# Substitutions in an antibody Fv against a Streptomyces cyclase

The target, a Streptomyces cyclase or possibly one domain of it: MYVLRVEHSVPEYEAWKRAFDGDPLGRGAVGVRAYRVMRPVGDPGRVLIDLDFDDREPAERMLIRLRELWSRLPAATPPPDGELTEVMETGRY

The starting antibody Fv: VH: QVQLVQSGAEVKKPGSSVKVSCKASGYTFTDYFMHWVRQAPGQGLEWMGEIDPETGNTDYNQRFKGRVTITADESTSTAYMELSSLRSEDTAVYYCARTLFPLLRTLAIWGQGTLVTVSS VL: DIVMTQTPLSLSVTPGQPASISCRSSQSLLFWYGFHLLHWYLQKPGQSPQLLIYEADKRDSGVPDRFSGSGSGTDFTLKISRVEAEDVGVYYCMQSFNRPSTFGQGTKLEIK

Modelled complex:
């Protein structure tokens, strides 16, 4: 399993979430199986998103596509960040 | 040179099905979503659905409620749209359209359109 | 579904004069990063639609600079600074913010 981890600086969470829920990117169609939307405790100006994939190739393609989108931002805009990770172990206690 | 070339016009009877093809050339077929849009005579544009040719995953306009099936064949760089249980109100020109960018759904490259006429 | 409303539905313009078309959405089309997921198309008589303006204010490649787009949120405008005979056709706005994507009802531009 692969997780694409994305971080946004979001001054207004509800506006960000509304756009997220509209799903203009088509998350399911590009191969996202599940997602988690998280906010750092005590830091309401940031959002962390995990996007779960079964296979590496669609996750890599999504990151490339996101970086293309982010390259279209004005130079003065702090870009979002993303990192592809592989799940090496999952446990429960 | 990016091109989308669609199959020819069809005349169908009510209750039958139609399958329109859209052959892509001049780009990597799996890099961009393919969409289908129709236009009834003298009317506006209606989005029918989309496919990611890489994954085969689709999303459909609920107005068609299980009557539309969109597929893609990577080996021939061809997308297909099948509309079943045809009615006279399905008479329209059907377009395939490719997005401008890999990720966002701005429709930029359009096929020439395929007229489907449904009549008894 | 997001409803897209265009005004006017018909426009008759003397060559060389400006034209302006309005598009209003029933919901905000503001996406992340300041993008508005609103696009403008021209369908010339007997042709497929062609992209003119994407993301509210960006001209597609090869589109003359007499075409410009503006607006934000729910209110968008397409302007043609000097109408030419080749600009005849039906103009559509389209949103790609959510599914289904939806189009305005169209604005027919004619030369008078």
């Amino acid at each position: 399993m692969y997780v694409l981890r994305v971080e946004h600086s979001v001054p207004e969470y509800e506006a960000w979430k509304r756009a997220f829920d509209g799903d203009p990117l088509g998350r399911g169609a590009v191969g996202v199986r599940a997602y988690r939307v998280m906010r750092p405790v005590g830091d309401p100006g940031r959002v962390l998103i995990d996007l779960d994939f079964d296979d590496r190739e669609p996750a890599e393609r999504m990151l490339i596509r996101l970086r293309e989108l982010w390259s279209r931002l004005p130079a003065a805009t702090p870009p979002p960040d993303g990192e592809l990770t592989e799940v090496m172990e999952t446990g429960r206690y | 040179q990016v091109q989308l070339v669609q199959s020819g016009a069809e005349v169908k009877k009510p209750g039958s099905s139609v399958k329109v093809s859209c052959k892509a050339s001049g780009y990597t077929f799996t890099d961009y979503f393919m969409h289908w849009v129709r236009q009834a005579p003298g009317q506006g544009l209606e989005w029918m659905g989309e496919i990611d040719p890489e994954t085969g995953n689709t999303d459909y306009n609920q107005r068609f409620k299980g009557r539309v099936t969109i597929t893609a064949d990577e080996s021939t760089s061809t997308a297909y749209m099948e509309l079943s249980s045809l009615r006279s109100e399905d008479t329209a020109v059907y377009y395939c359209a490719r997005t401008l960018f890999p990720l966002l759904r701005t429709l930029a490259i359009w096929g020439q359109g395929t007229l489907v006429t449904v009549s008894s | 579904d997001i409803v897209m409303t265009q005004t006017p539905l018909s426009l008759s313009v003397t060559p060389g004069q400006p034209a302006s078309i309005s598009c209003r959405s029933s919901q905000s089309l503001l996406f992340w990063y300041g993008f508005h997921l609103l696009h403008w198309y021209l369908q010339k008589p007997g042709q497929s639609p062609q992209l003119l303006i994407y993301e509210a204010d960006k001209r597609d490649s090869g589109v003359p600079d007499r075409f410009s787009g503006s607006g934000s949120g729910t209110d968008f405008t397409l302007k043609i600074s000097r109408v030419e005979a080749e600009d005849v056709g039906v103009y559509y706005c389209m949103q790609s913010f959510n599914r289904p994507s939806t189009f305005g009802q169209g604005t027919k531009l004619e030369i008078k």

Numbering is sequential along each chain, rather than by an antibody scheme. Every structure and change in binding here is computed, and none is measured.

The site combines nonpolar target residues (P24, L25, V30, L69, L73), exposed backbone, and the arginines R61, R65 and R72. The heavy chain meets target A29, V30 and R61 and lays CDR-H3 against the leucines, while light-chain CDR-L1 reaches target H8, W16 and W70. Each mutant is made from the incumbent, the best design so far, and compared with it.

## 1. Light-chain F97Y

Does the F97Y mutant bind less or more avidly than the incumbent?

Prediction: Less avidly.

In CDR-L3, F97 rests against target A19 and G22. Tyrosine leaves G22 and hydrogen-bonds to the backbone of target R18 and A19. Those bonds may not repay the cost of burying a hydroxyl and shifting the ring. The starting design stays.

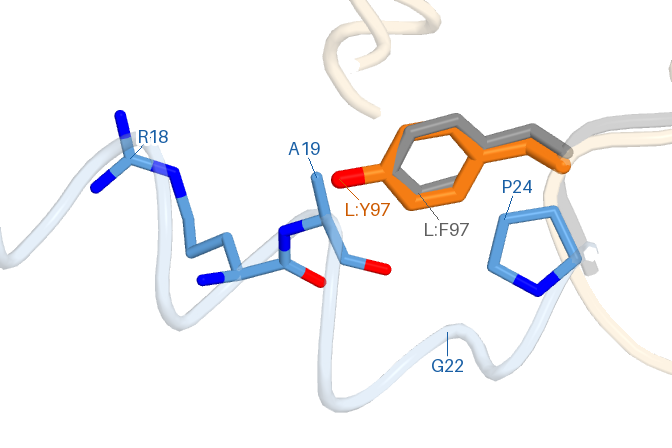
Light-chain F97Y, with the old side chain gray, the new one orange, and target R18, A19, G22 and P24 blue. Each close-up shows one of several predicted models, with close polar atoms joined by dashes; the text goes by what most predictions agree on, which may be fewer bonds.

## 2. Light-chain S28E

Is binding lower or higher after S28E?

Prediction: Neither; essentially the same.

S28 in CDR-L1 only grazes target R18. Glutamate could in principle pair with that arginine, but it forms no lasting contact and is not kept.

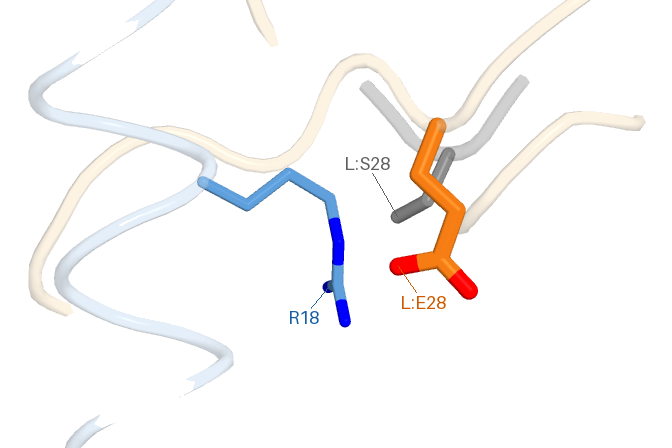
Light-chain S28E beside target R18.

## 3. Heavy-chain D52N + light-chain E55Q

Which binds more tightly, this mutant or the incumbent?

Prediction: Neither; they look equivalent.

In CDR-H2, N52 turns a marginal contact into a hydrogen bond to the backbone of target A29. In CDR-L2, Q55 loses the salt bridge to target R72, while heavy-chain D31 gains one to target R61. Gains and losses may cancel, and the incumbent stays.

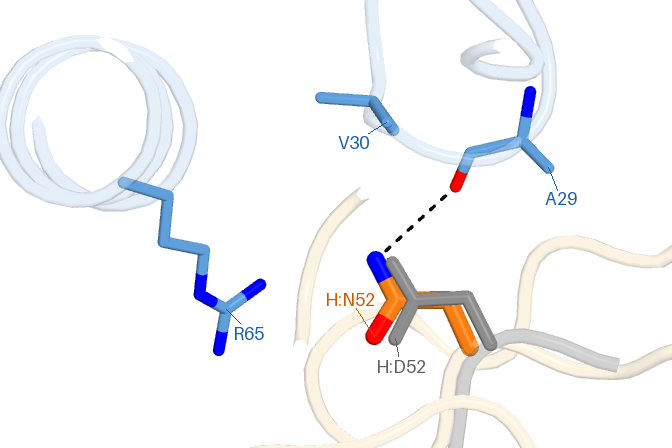
Heavy-chain D52N with target A29, V30 and R65.

## 4. Light-chain L37W + F97L

How does affinity change with L37W + F97L?

Prediction: It falls sharply.

In the incumbent, L37 in CDR-L1 touches target P24, and F97 covers target A19 and G22. The mutant cannot be placed reliably, so its contacts are unknown. Tryptophan may crowd the proline, but neither substitution can be blamed alone. Both are dropped.

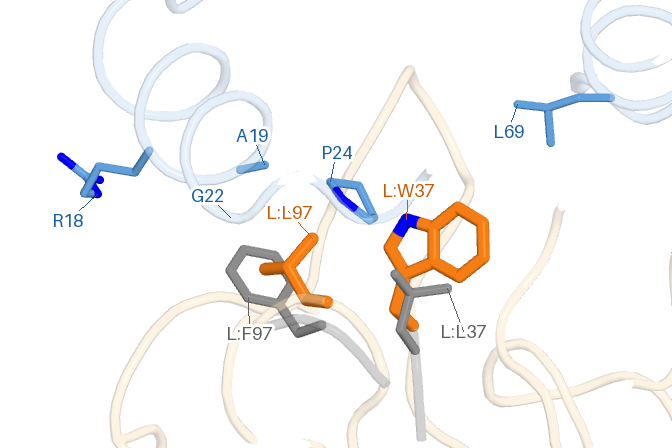
Light-chain L37W + F97L with target A19, G22, P24 and L69.

## 5. Heavy-chain L103W

Is the L103W mutant better, worse or a tie?

Prediction: Worse.

L103 in CDR-H3 nestles among target L25, R65 and L66. Tryptophan trades L66 for target E68 and L69, and its heavy-chain neighbors P102, L104 and R105 lose their respective contacts with target R65, L69 and P24. The larger ring probably displaces the loop, and leucine stays.

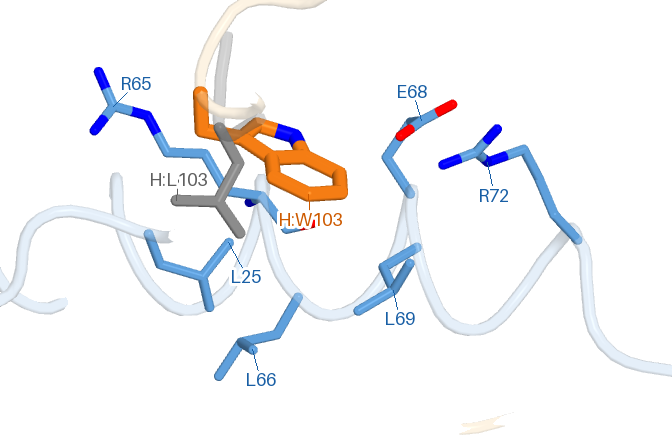
Heavy-chain L103W with target L25, R65, L66, E68 and L69.

## 6. Light-chain F97M

Does F97M make the binder stickier?

Prediction: No, about equally sticky.

Methionine keeps the contact with target A19 but gives up G22. Light-chain W32 gains target L25, while heavy-chain R105 loses its bond to target P24. A flexible nonpolar side chain seems an adequate stand-in for the ring, but it is not adopted.

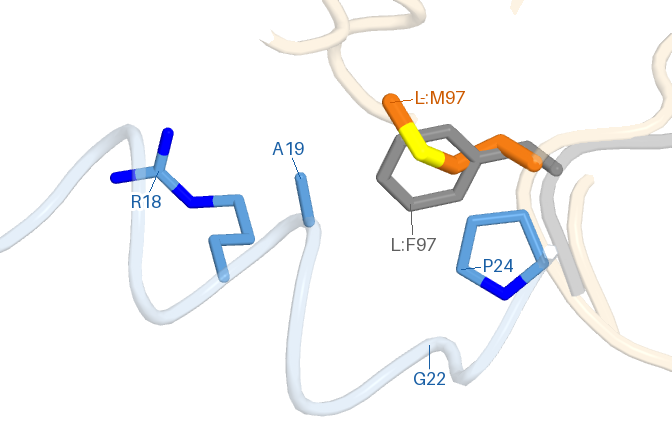
Light-chain F97M with target R18, A19, G22 and P24.

## 7. Heavy-chain L104V + light-chain F35E

Does this mutant bind less or more avidly than the incumbent?

Prediction: Far less avidly.

L104 in CDR-H3 and F35 in CDR-L1 both lean on target L69, and also reach target L25 and R72 respectively. No dependable complex emerges for the mutant. Shortening one side chain and charging the other plausibly spoils a shared hydrophobic patch. Neither is kept.

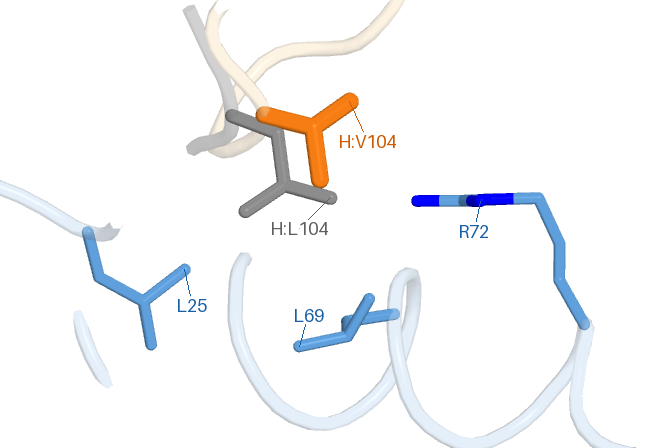
Heavy-chain L104V with target L25, L69 and R72.

## 8. Heavy-chain F33H + light-chain S28G

Is binding lower or higher after F33H + S28G?

Prediction: Lower.

F33 in CDR-H1 covers target A29 and V30, which the more polar histidine only skims. G28 loses a faint contact with target R18, and light-chain W32 loses its bond to target W16 and its packing against A19 and F20. Poorer nonpolar contact or a looser CDR-L1 could be responsible. The incumbent stays.

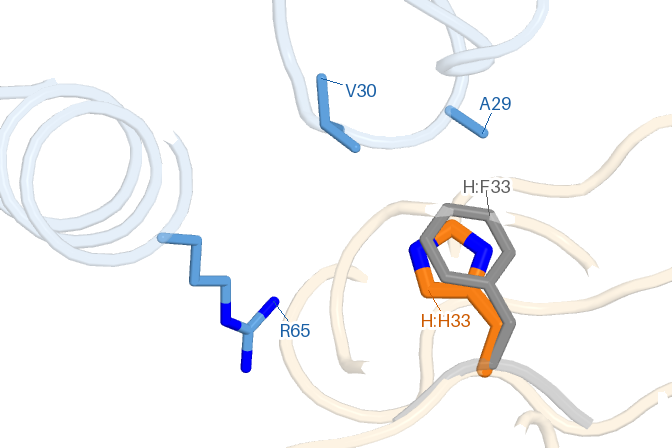
Heavy-chain F33H with target A29, V30 and R65.

## 9. Light-chain W32E + Y33G

Which binds more tightly, this mutant or the incumbent?

Prediction: The two look equivalent.

These CDR-L1 aromatics spread across target H8, W16, A19, F20, W70, L73 and P80. In the mutant, E32 hydrogen-bonds to target H8 and W70, and G33 holds nothing. The contacts do not readily explain why losing so much packing costs so little. The pair is not adopted.

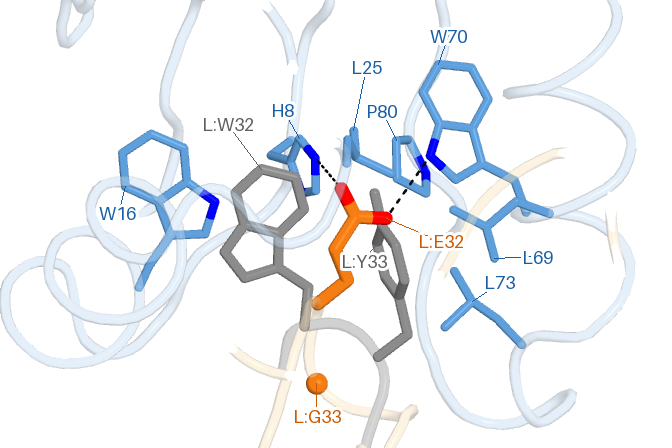
Light-chain W32E + Y33G with target H8, W16, W70, L73 and P80.

## 10. Light-chain S28Q + W32L

How does affinity change with S28Q + W32L?

Prediction: It holds steady.

Q28, like serine, merely brushes target R18. L32 retains only target W16 from the tryptophan's partners, again suggesting that the large ring is dispensable. The starting design remains the incumbent.

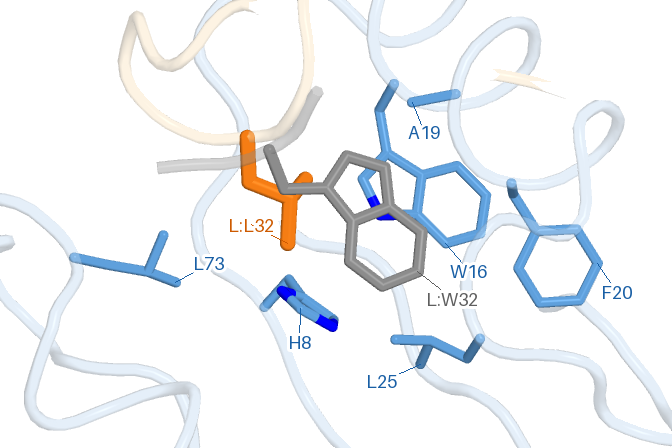
Light-chain W32L with target H8, W16, A19 and F20.

## 11. Light-chain W32L + G34Y

Is this mutant better, worse or a tie?

Prediction: Better.

Where glycine offers no contact, Y34 lies against target L73 and P74. L32 moves to target L69, and light-chain Y33 leaves target H8 and L73 for P11 and the backbone of E12. Since W32L ties when paired with S28Q, the new ring on nonpolar surface is a plausible cause, though G34Y is never tested alone. Both substitutions enter the incumbent.

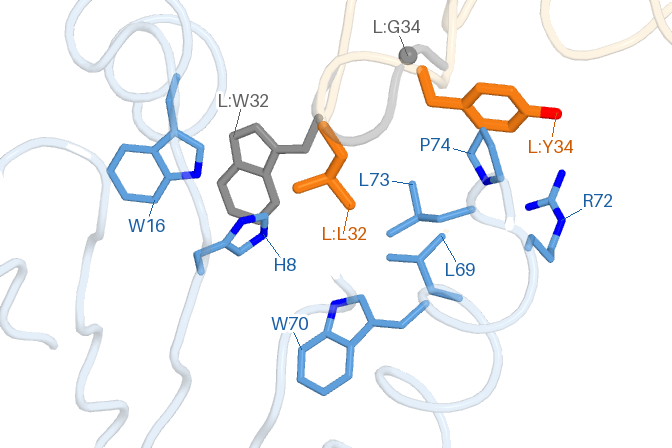
Light-chain W32L + G34Y with target H8, W16, L69, L73 and P74.

## 12. Light-chain N98S

Does N98S make the binder stickier?

Prediction: Yes, stickier.

Both residues touch target G22 from CDR-L3, so the differences lie elsewhere. Light-chain R99 exchanges a salt bridge with target D23 for a bond to the backbone of P24. Heavy-chain R105 moves its bond from target P24 to L25, and heavy-chain L103 gains target M62. The smaller serine may let both loops settle more snugly. N98S is carried forward.

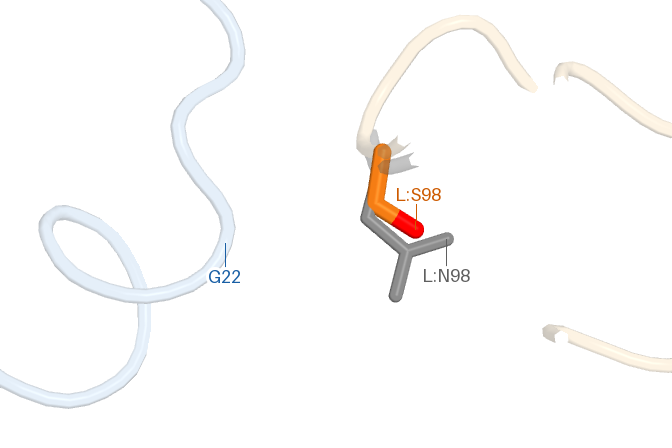
Light-chain N98S beside target G22.

## 13. Heavy-chain F101E + L103D

Does this mutant bind less or more avidly than the incumbent?

Prediction: Much less avidly.

In CDR-H3, E101 loses the phenylalanine's contact with target R72. D103 forms a salt bridge with target R65 but abandons L25, M62 and L66, and heavy-chain D52 loses its own bridge to that arginine. Despite its positive charges, this surface apparently favors nonpolar packing. Both substitutions are dropped.

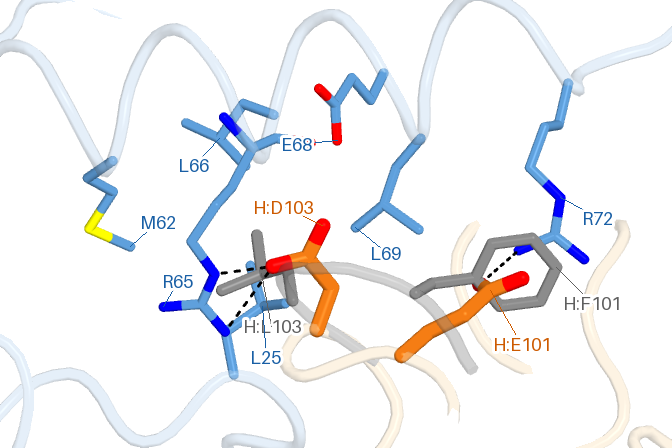
Heavy-chain F101E + L103D with target L25, M62, R65, L66 and R72.

## 14. Heavy-chain T55I + N57G

Is binding lower or higher after T55I + N57G?

Prediction: Higher.

CDR-H2 gives up hydrogen bonds to the backbone of target G28 and A29. I55 keeps the contact with target V30, G57 just grazes target A29, and the backbone of heavy-chain D31 gains a bond to target R65. Isoleucine may suit the valine better, or glycine may relax the loop. The pair joins the incumbent.

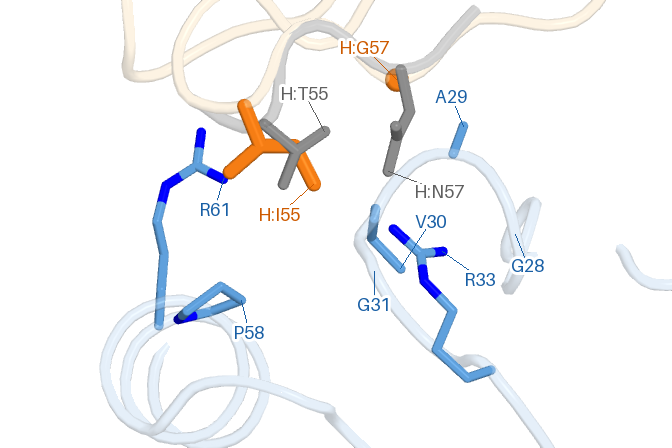
Heavy-chain T55I + N57G with target G28, A29, V30 and R61.

## 15. Heavy-chain I55A + G57N

Which binds more tightly, this mutant or the incumbent?

Prediction: The incumbent does.

N57 recovers its bond to the backbone of target A29, but A55 loses target V30 and scarcely reaches R61. Heavy-chain L103 also loses target M62. The restored bond seems unable to offset the lost packing, though the substitutions are not tested separately. I55 and G57 stay.

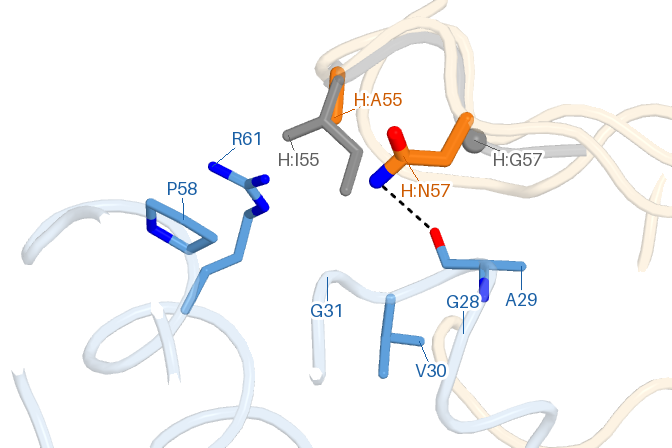
Heavy-chain I55A + G57N with target G28, A29, V30 and R61.

## 16. Heavy-chain E54R + light-chain F31Y

How does affinity change with E54R + F31Y?

Prediction: It falls.

In CDR-H2, R54 gains a salt bridge to target E57 and still lies against target R61, now with matching charge. In CDR-L1, Y31 touches target P24 and L25 just as phenylalanine does. Either repulsion or a hydroxyl on nonpolar surface could be the cost. The incumbent stays.

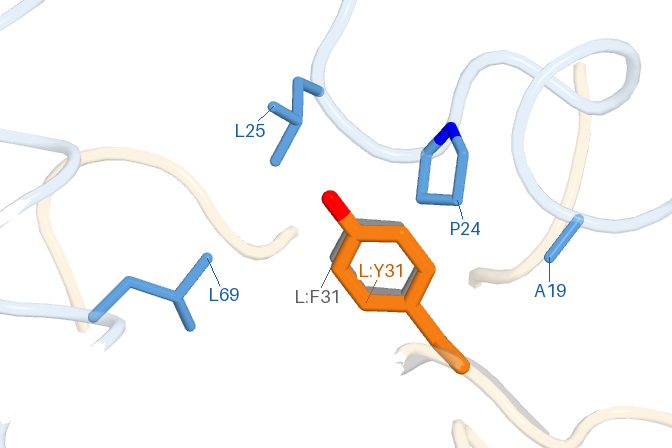
Light-chain F31Y with target A19, P24, L25 and L69.

## 17. Heavy-chain E54R

Is E54R alone better, worse or a tie?

Prediction: A tie.

R54 again keeps the contact with target R61 and pairs with target E57, for no net gain, and is not adopted. This points to light-chain F31Y as the likely liability in the previous mutant, although the charge clash modelled there is absent here.

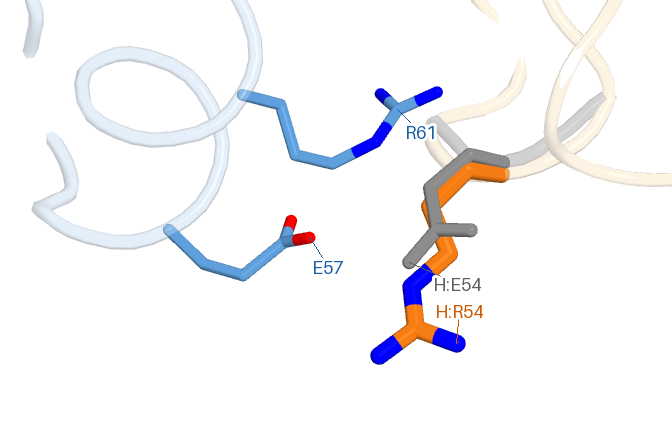
Heavy-chain E54R with target E57 and R61.

## 18. Heavy-chain Y32E + light-chain Y34W

Does Y32E + Y34W make the binder stickier?

Prediction: No, far less sticky.

E32 in CDR-H1 loses a faint contact with target R65, while W34 covers target L73 and P74 as tyrosine does. Elsewhere, light-chain F97 and R99 lose target P24, heavy-chain L103 loses target M62, and heavy-chain D59 approaches the similarly charged target D23. The local changes hardly explain so large a drop, which may reflect a wider shift. Neither substitution is kept.

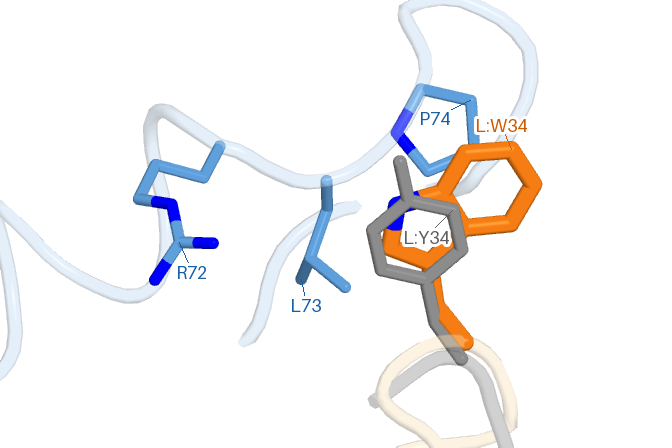
Light-chain Y34W with target R72, L73 and P74.

## The final design and what the target favors

The overall best is mutant 14: VH: QVQLVQSGAEVKKPGSSVKVSCKASGYTFTDYFMHWVRQAPGQGLEWMGEIDPEIGGTDYNQRFKGRVTITADESTSTAYMELSSLRSEDTAVYYCARTLFPLLRTLAIWGQGTLVTVSS VL: DIVMTQTPLSLSVTPGQPASISCRSSQSLLFLYYFHLLHWYLQKPGQSPQLLIYEADKRDSGVPDRFSGSGSGTDFTLKISRVEAEDVGVYYCMQSFSRPSTFGQGTKLEIK

It carries light-chain W32L + G34Y + N98S and heavy-chain T55I + N57G. It is predicted to bind far better than the starting design, and its interface is modelled with confidence.

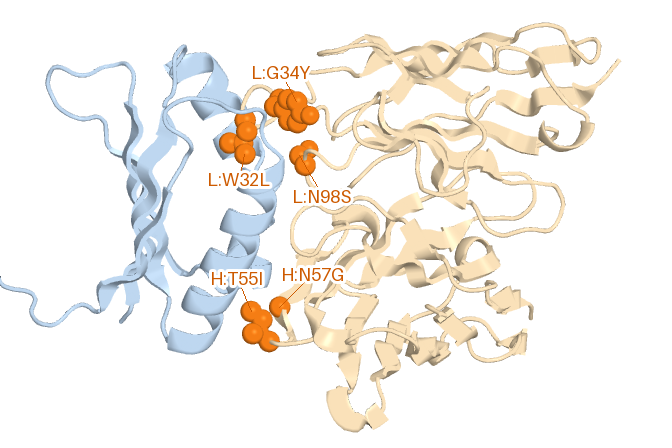
The whole final complex, with the target pale blue, the binder pale orange, and side chains that differ from the start as orange spheres.

The predictions favor a nonpolar center, with heavy-chain F101, L103 and L104 and light-chain F35 covering target L25, M62, L66, L69 and R72. Beside it, target A19 and P24 suit light-chain F31, L37 and F97, with methionine tolerated at 97. They also favor light-chain L32 together with Y34, which reaches target L73 and P74, and a small serine at light-chain 98 against target G22. Near target A29 and V30, the preferred set is heavy-chain F33, I55 and G57.

Heavy-chain D52 and light-chain E55 pair with the target's arginines, but no mutant that introduces a charged side chain improves predicted binding. The predictions argue against acids in the nonpolar center, tryptophan at heavy-chain 103, and a hydroxyl on the ring at light-chain 97 and probably 31. They also strongly disfavor light-chain L37W + F97L and heavy-chain Y32E + light-chain Y34W, each judged as a pair. Across this site, they favor well-fitted nonpolar contact over extra bulk or charge.